The target is a lipocalin-like domain-containing protein from fungi of the family Aspergillaceae. The site lies across several of its strands and their neighbouring loops, and presents both nonpolar and charged side chains. The binder is a nanobody, numbered sequentially along its chain rather than by an antibody scheme. All structures and binding effects described here are computed, and none has been measured.

Target sequence: MGSQHDIEQALLGSWSLLEFRSQLQDGGEMFPMGKGARGIINYNPNGRMSVQLQPAVIKKVKETVNDLLAYTGRYSVETKSDGSVMVKHHLELCSWPEEDGSYQSRKVELFENQLVLSSPAPLNVEGIAQRIVLRWQKIE

Starting nanobody: EVQLVESGGGLVQAGGSLRLSCVASGITFRSWLMAWYRQPPGNERDWVATIAGSWTNYADSVKGRFTVSRDNAKNTLYLQMNSLEPEDTATYYCWDFLRDIWGQGTLVTVSS

Co-folded model of the target and the binder:
């Protein structure tokens, strides 16, 4: 339980993707990008960030650059009134050019050497929540 | 601001087919990763299918019966549902990964 400054400091650095999953209550695990999805995300002190994401089971010859998401941009961290922490990415240059200028927000949770980025708020449809989760491991 | 609008739901007999569409309103919309989810009555929303670039993946329960595709020229995401079963009854939602936005849903009812 650290201050916003502590969270901002802990976020700095490079992280490798452990999983991209759709979280179900007792259900187990759904993997929208496959269990072997890969990625690297970087947060720099100058307010810049970058990310590369790749789905599992890439067919090299036929799975060209279109099956890789890579972007650079800016980020900011915000602590909301309920104490939850959000990171906002402003995509400035993306391998999928139609995403230039897009914004992405994620809830941030930090555990030792792991970073969890998840949906900002559970979708509340008829009282049932759904959570999209990307879990990352610090690169030393 | 981008809004996602699903359509194509309805009542169909078991064994039948439906094609769902998800159209983005507003500016040009060609998201890298989009997905279909479904929410059966009284249950949580379950992942159905993903398209990322040209890569696709499916939940085990729909593999071989459902096909996700998109037409970037029309800014439209599709879900072709074949060999429908009563357990496919749900409200179907499209989802955009980067913007983390959902459509309003379209109801599919599969009668036995």

Each round alters the incumbent, the best design so far, and is compared with it.

## Round 1: CDR1 and CDR2

In Ser31→Asp + Ala52→Pro + Gly53→Ile, the serine hydrogen-bonds to the target's Glu99, while the other two residues only graze the target near Asp67. If these substitutions were made, binding would probably be severely compromised. No reliable pose emerges. Aspartate may repel the glutamate, and proline and isoleucine may strain a tight turn.

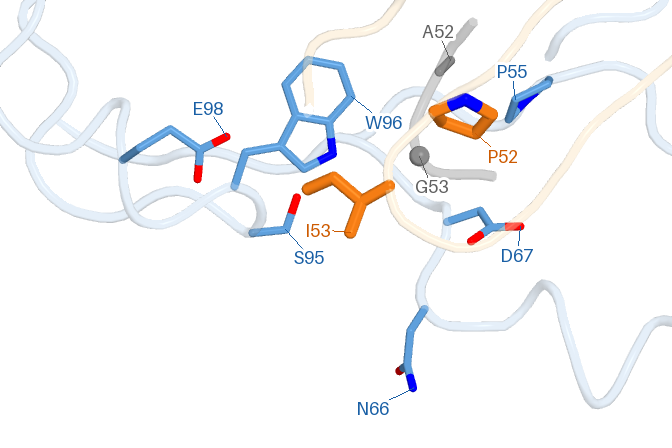
Gly53→Ile and Ala52→Pro near the target's Pro55, Asp67 and Trp96, with old side chains gray, new ones orange and target residues blue. In every panel, a dashed line is a polar contact in that particular model; only those that persist from model to model count as bonds in the text.

## Round 2: two tryptophans

Trp55→Phe + Trp95→Phe alters a CDR2 ring resting on the target's Pro32, Met33 and Pro55, and a CDR3 ring against its Phe20 and Ile132. This variant's predicted binding is stronger, and it becomes the incumbent. The pose shifts: Phe55 meets the target's Met33, Pro55 and Ile58 and makes a backbone hydrogen bond to Asp67, while Phe95 lies on Gln130 and Ile132. Smaller rings may let the binder settle better.

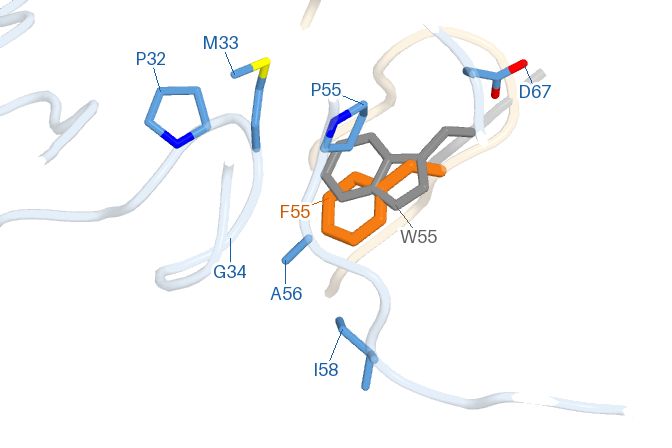
Trp55→Phe beside the target's Pro32, Met33, Pro55, Ile58 and Asp67.

## Round 3: positions 53 and 55

Gly53→Asn + Phe55→Met replaces a glycine skimming the target's Asp67 and the ring just installed in CDR2. The change is predicted to reduce affinity sharply. Asn53 hydrogen-bonds to the backbone of the target's Asn66, but Met55 retains only the contact with Pro55. A flexible chain probably covers this nonpolar patch less well than a ring.

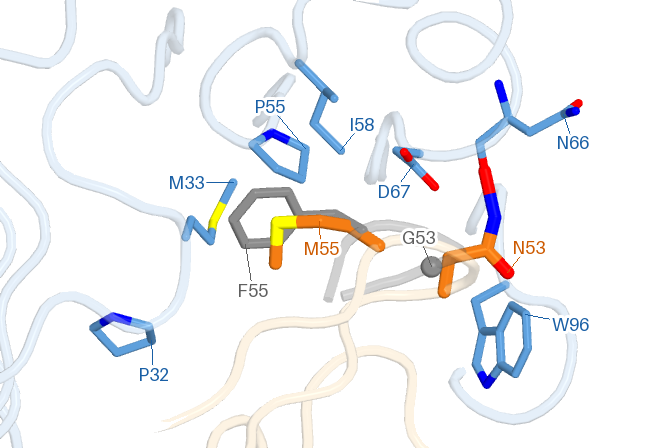
Phe55→Met and Gly53→Asn near the target's Met33, Pro55, Asn66 and Asp67.

## Round 4: positions 95 and 99

Phe95→Trp + Arg99→Asn exchanges the ring on the target's Gln130 and Ile132, and an arginine salt-bridged to its Glu99. Upon these substitutions, the modelled complex forms less readily. The pose moves, Trp95 keeps only the target's Ile132, and Asn99 makes little contact. Either the extra bulk or the lost charge pair could be responsible.

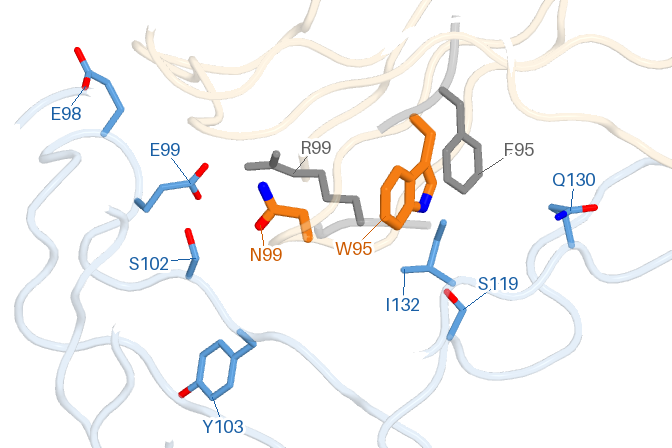
Arg99→Asn and Phe95→Trp near the target's Glu99, Ser102, Gln130 and Ile132.

## Round 5: positions 98 and 100

Leu98→Met + Asp100→Glu changes a CDR3 leucine against the target's Glu99 and an aspartate that scarcely reaches its Ser119 and Ile132. Checked in silico, the pair looks like an upgrade, and both are carried forward. Met98 adds contact with the target's Leu69. Glu100 forms a salt bridge with the target's Arg106, hydrogen-bonds to Ser119 and leans on Ile132. One extra methylene plausibly brings the carboxylate within reach of these partners.

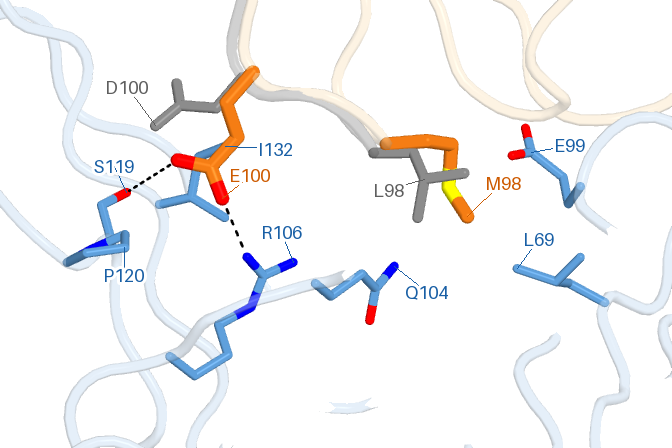
Asp100→Glu and Leu98→Met among the target's Leu69, Glu99, Arg106 and Ser119.

## Round 6: positions 29 and 95

Phe29→Tyr + Phe95→Trp enlarges a CDR1 ring on the target's Glu98 and the CDR3 ring on its Gln130 and Ile132. Binding would probably suffer greatly if both were made. Tyr29 hardly touches the target, and Trp95 again loses Gln130. Its presence in another weaker variant suggests that tryptophan fits poorly here.

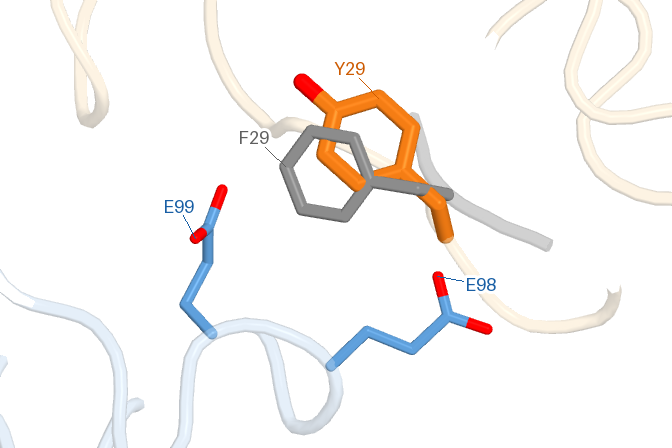
Phe29→Tyr beside the target's Glu98 and Glu99.

## Round 7: positions 29, 30 and 98

In Phe29→Tyr + Arg30→Ser + Met98→Lys, the outgoing residues touch the target's Glu98, its Trp96, and its Leu69 and Glu99, respectively. Binding is assessed as stronger in the model, making this the incumbent. Tyr29 now spreads over the target's Pro97, Glu98 and Glu99, and Ser30 preserves a backbone hydrogen bond to Trp96. Lys98 gains a salt bridge with the target's Glu98 and a backbone hydrogen bond to Gln104. Positive charge should suit this acidic loop, though credit cannot be divided. Set beside round 6, the tyrosine's fit appears to depend on its companions.

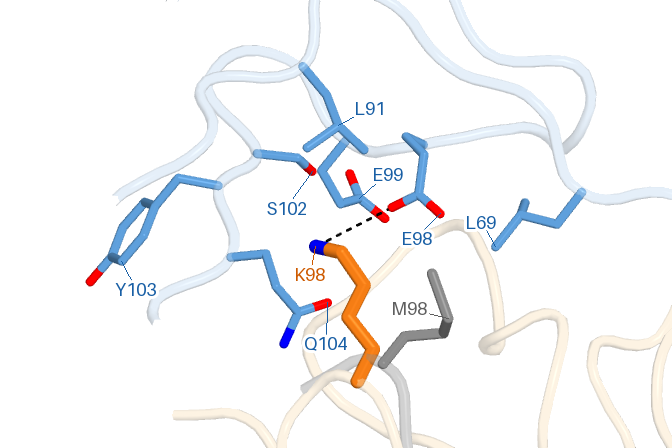
Met98→Lys near the target's Leu69, Glu98, Glu99 and Gln104.

## Round 8: positions 33 and 50

Leu33→Lys + Thr50→Asp replaces two residues resting on the target's Pro32, the leucine also touching Phe20. This is computed to be a strongly affinity-reducing change, with no dependable pose. Burying charges against nonpolar groups probably costs too much in lost hydration.

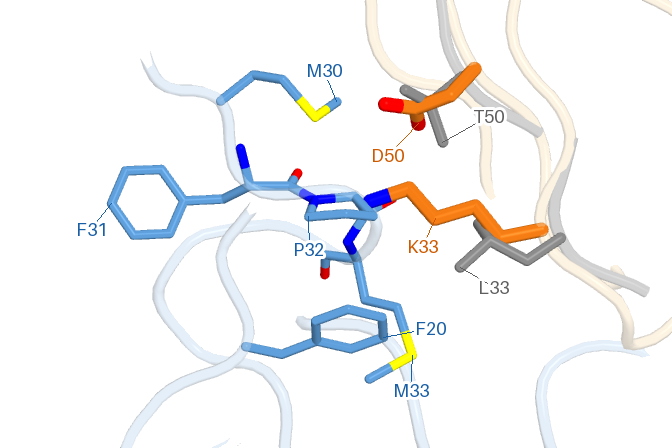
Leu33→Lys and Thr50→Asp, laid onto the earlier pose, near the target's Phe20, Pro32 and Met33.

## Round 9: positions 50 and 55

Thr50→Tyr + Phe55→Tyr alters the threonine on the target's Pro32 and the ring on its Met33, Pro55 and Val57. The complex is predicted to form far less readily. The binder docks differently, with Tyr50 on the target's Val57 and Ile58 and Tyr55 on Thr64. The former pose may lack room for a ring at position 50.

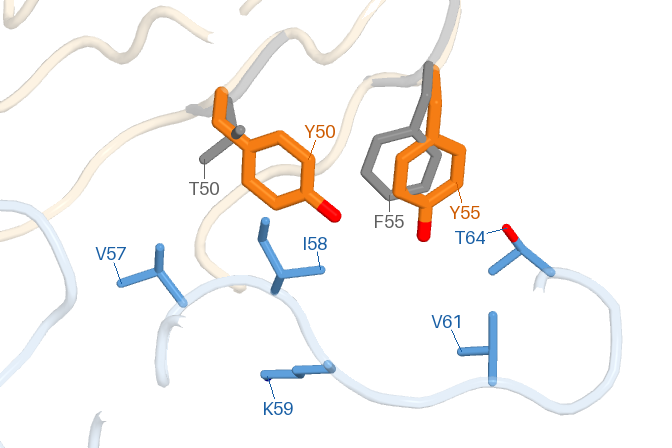
Phe55→Tyr and Thr50→Tyr, with the old binder laid onto the new pose, near the target's Val57, Ile58 and Thr64.

## Round 10: positions 27, 33 and 55

Ile27→Leu + Leu33→Ile + Phe55→Glu changes a marginal neighbour of the target's Glu99, the leucine on its Phe20 and Pro32, and the ring on its Met33 and Pro55. In silico, this looks like a major downgrade. No trustworthy pose is found. Glutamate on a nonpolar patch near the target's Asp67 is the likeliest cause.

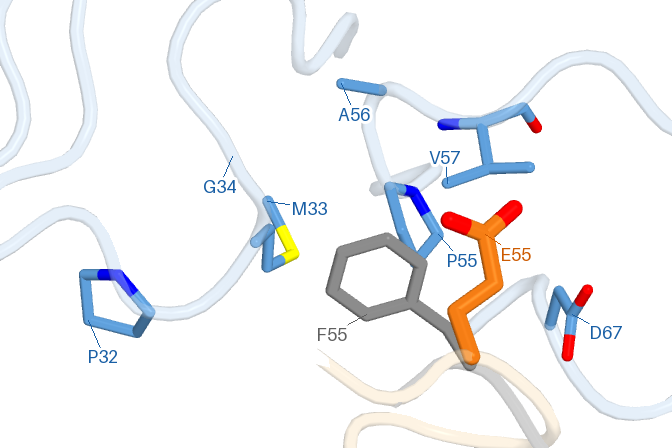
Phe55→Glu, laid onto the earlier pose, near the target's Met33, Pro55, Val57 and Asp67.

## Round 11: positions 27, 29 and 50

Ile27→Val + Tyr29→His + Thr50→Asn involves the same peripheral isoleucine, the ring across the target's Pro97 to Glu99, and the threonine on its Pro32. With these substitutions, binding would probably be weakened. His29 and Asn50 each make a hydrogen bond, but His29 leaves the target's Pro97, and the binder's Lys98 swaps Glu98 for Glu99 as its partner. The binder's Glu100 also loses its salt bridge to Arg106, which may outweigh the gains.

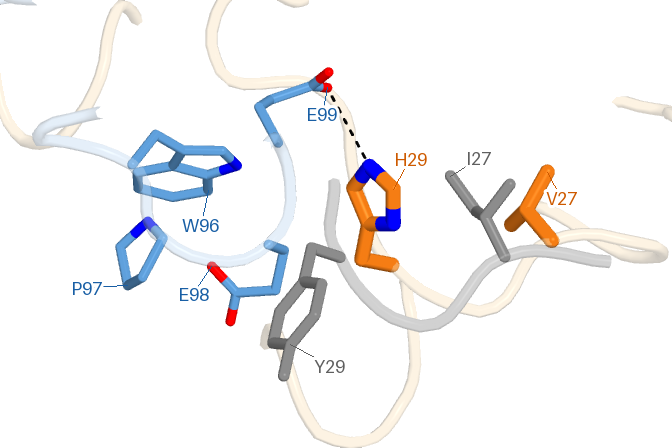
Tyr29→His and Ile27→Val beside the target's Pro97, Glu98 and Glu99.

## Round 12: positions 53 and 97

Gly53→Asn + Phe97→Leu replaces the glycine near the target's Asp67 and Trp96, and a CDR3 ring against its Pro32 and Ile132. Predicted binding is much weaker than the incumbent's. Asn53 again bonds to the target's Asn66, and Leu97 gives up Ile132 while gaining Met30. The binder's Tyr29 also loses part of its hold. Leucine may be too small, or the turn may need its glycine.

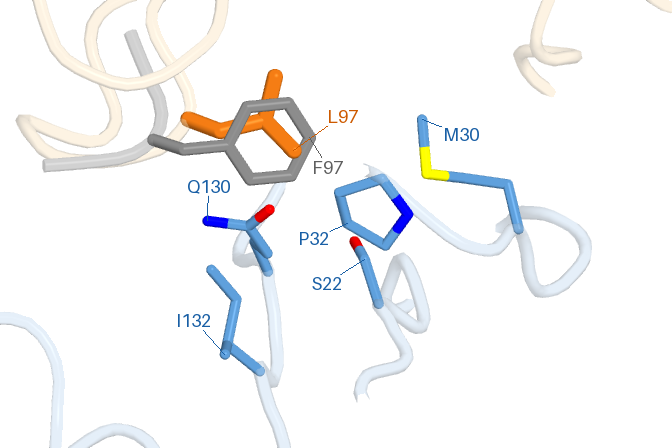
Phe97→Leu among the target's Met30, Pro32, Gln130 and Ile132.

## Round 13: positions 27 and 97

Ile27→Ser + Phe97→Gly removes the isoleucine brushing the target's Glu99 and the ring on its Pro32 and Ile132. The change is expected to lower affinity substantially. Ser27 has no lasting contact and Gly97 almost none. Deleting the ring probably leaves a void and loosens CDR3.

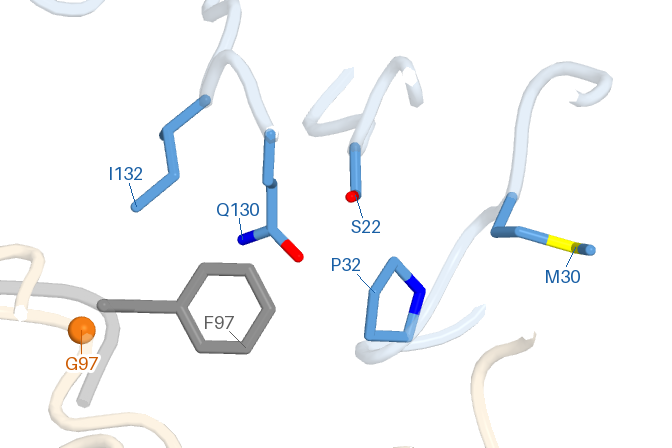
Phe97→Gly near the target's Met30, Pro32 and Ile132.

## Round 14: positions 29 and 55

Tyr29→His + Phe55→Trp exchanges the rings on the target's Pro97 to Glu99 and on its Met33, Pro55 and Val57. The modelled complex forms about as readily, and the incumbent stays. His29 touches only the target's Glu98, while Trp55 keeps Met33 and Pro55 and adds a hydrogen bond to the Ala56 backbone. Both may be tolerated, or a gain may offset a loss.

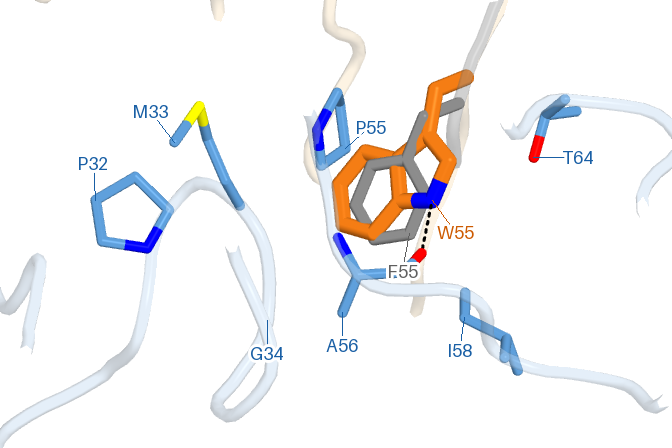
Phe55→Trp beside the target's Met33, Pro55, Ala56 and Ile58.

## Round 15: positions 32, 95 and 99

Trp32→Phe + Phe95→Gly + Arg99→Tyr alters a CDR1 ring amid the target's Met33, Pro55, Leu69 and Trp96, the ring on its Gln130 and Ile132, and an arginine now only grazing Glu99. Computationally, this appears a large step down. Phe32 remains well surrounded, but Gly95 and Tyr99 make no steady contact. The missing ring at position 95 is a plausible cause.

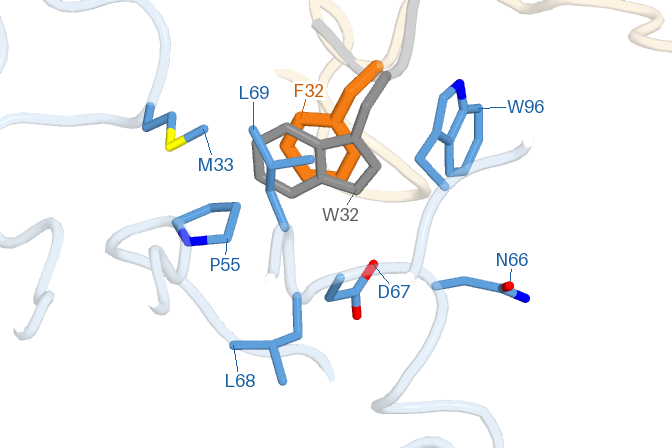
Trp32→Phe among the target's Met33, Pro55, Leu69 and Trp96.

## Round 16: positions 27, 30 and 54

In Ile27→Val + Ser30→Ala + Ser54→Tyr, the isoleucine is peripheral, Ser30 bonds through its backbone to the target's Trp96, and Ser54 bonds to Asp67 through both backbone and hydroxyl. Making all three would probably impair binding. The backbone bonds survive, and Tyr54 rests on the target's Asn66 and Trp96. That packing may not repay the lost hydroxyl bond.

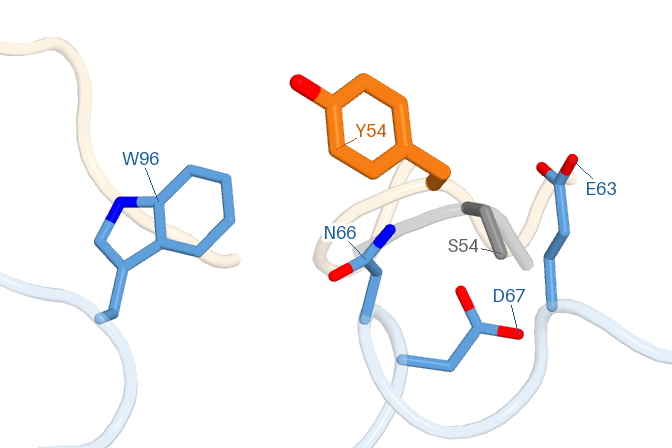
Ser54→Tyr near the target's Asn66, Asp67 and Trp96.

## Round 17: positions 50, 52 and 54

Thr50→Ser + Ala52→Val + Ser54→Met changes CDR2 residues that rest on the target's Pro32, skim its Pro55 and hydrogen-bond to its Asp67, respectively. This variant's computed binding falls far below the incumbent's. Ser50 bonds to the backbone of the target's Pro32 and Val52 reaches Met33, but Met54 loses the bonds to Asp67. That polar anchor probably matters more than the added contacts.

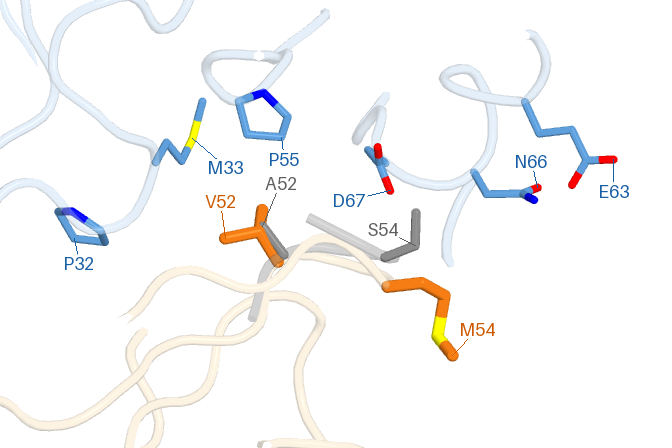
Ala52→Val and Ser54→Met near the target's Met33, Pro55 and Asp67.

## What the predictions favor

The best design is that of round 7, predicted with a confident interface to bind far better than the start. It carries Phe29→Tyr + Arg30→Ser + Trp55→Phe + Trp95→Phe + Leu98→Lys + Asp100→Glu.

Final nanobody: EVQLVESGGGLVQAGGSLRLSCVASGITYSSWLMAWYRQPPGNERDWVATIAGSFTNYADSVKGRFTVSRDNAKNTLYLQMNSLEPEDTATYYCFDFKREIWGQGTLVTVSS

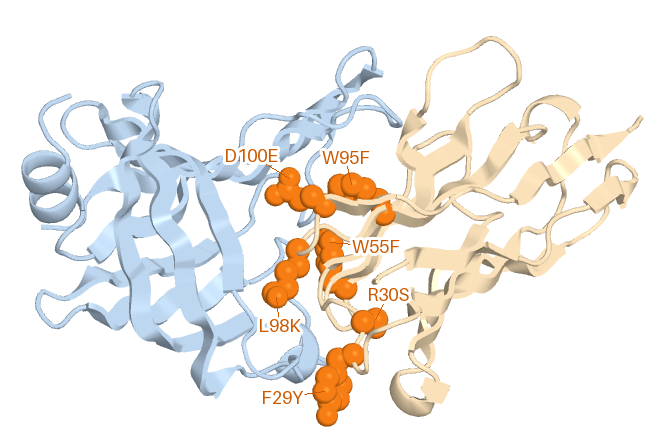
The final complex, with the target pale blue, the binder pale orange and side chains that differ from the start as orange spheres.

Because substitutions were always combined, each preference is an inference. The predictions favor nonpolar cover for the target's Pro32, Met33, Pro55 and Ile132. The binder supplies it through Trp32, Leu33, a compact Thr50, phenylalanine or perhaps tryptophan at 55, and phenylalanines at 95 and 97.

Around this core, they favor matched polar partners: the binder's Ser54 for the target's Asp67, Lys98 for its Glu98, and Glu100 for its Arg106 and Ser119. The binder's Tyr29 and the backbone at positions 28 to 30 hold the target's loop from Trp96 to Glu99.

The changes to avoid are charges at binder positions 33, 50 and 55, larger residues at 52 to 54, tryptophan at 95, and loss of the ring at 95 or 97.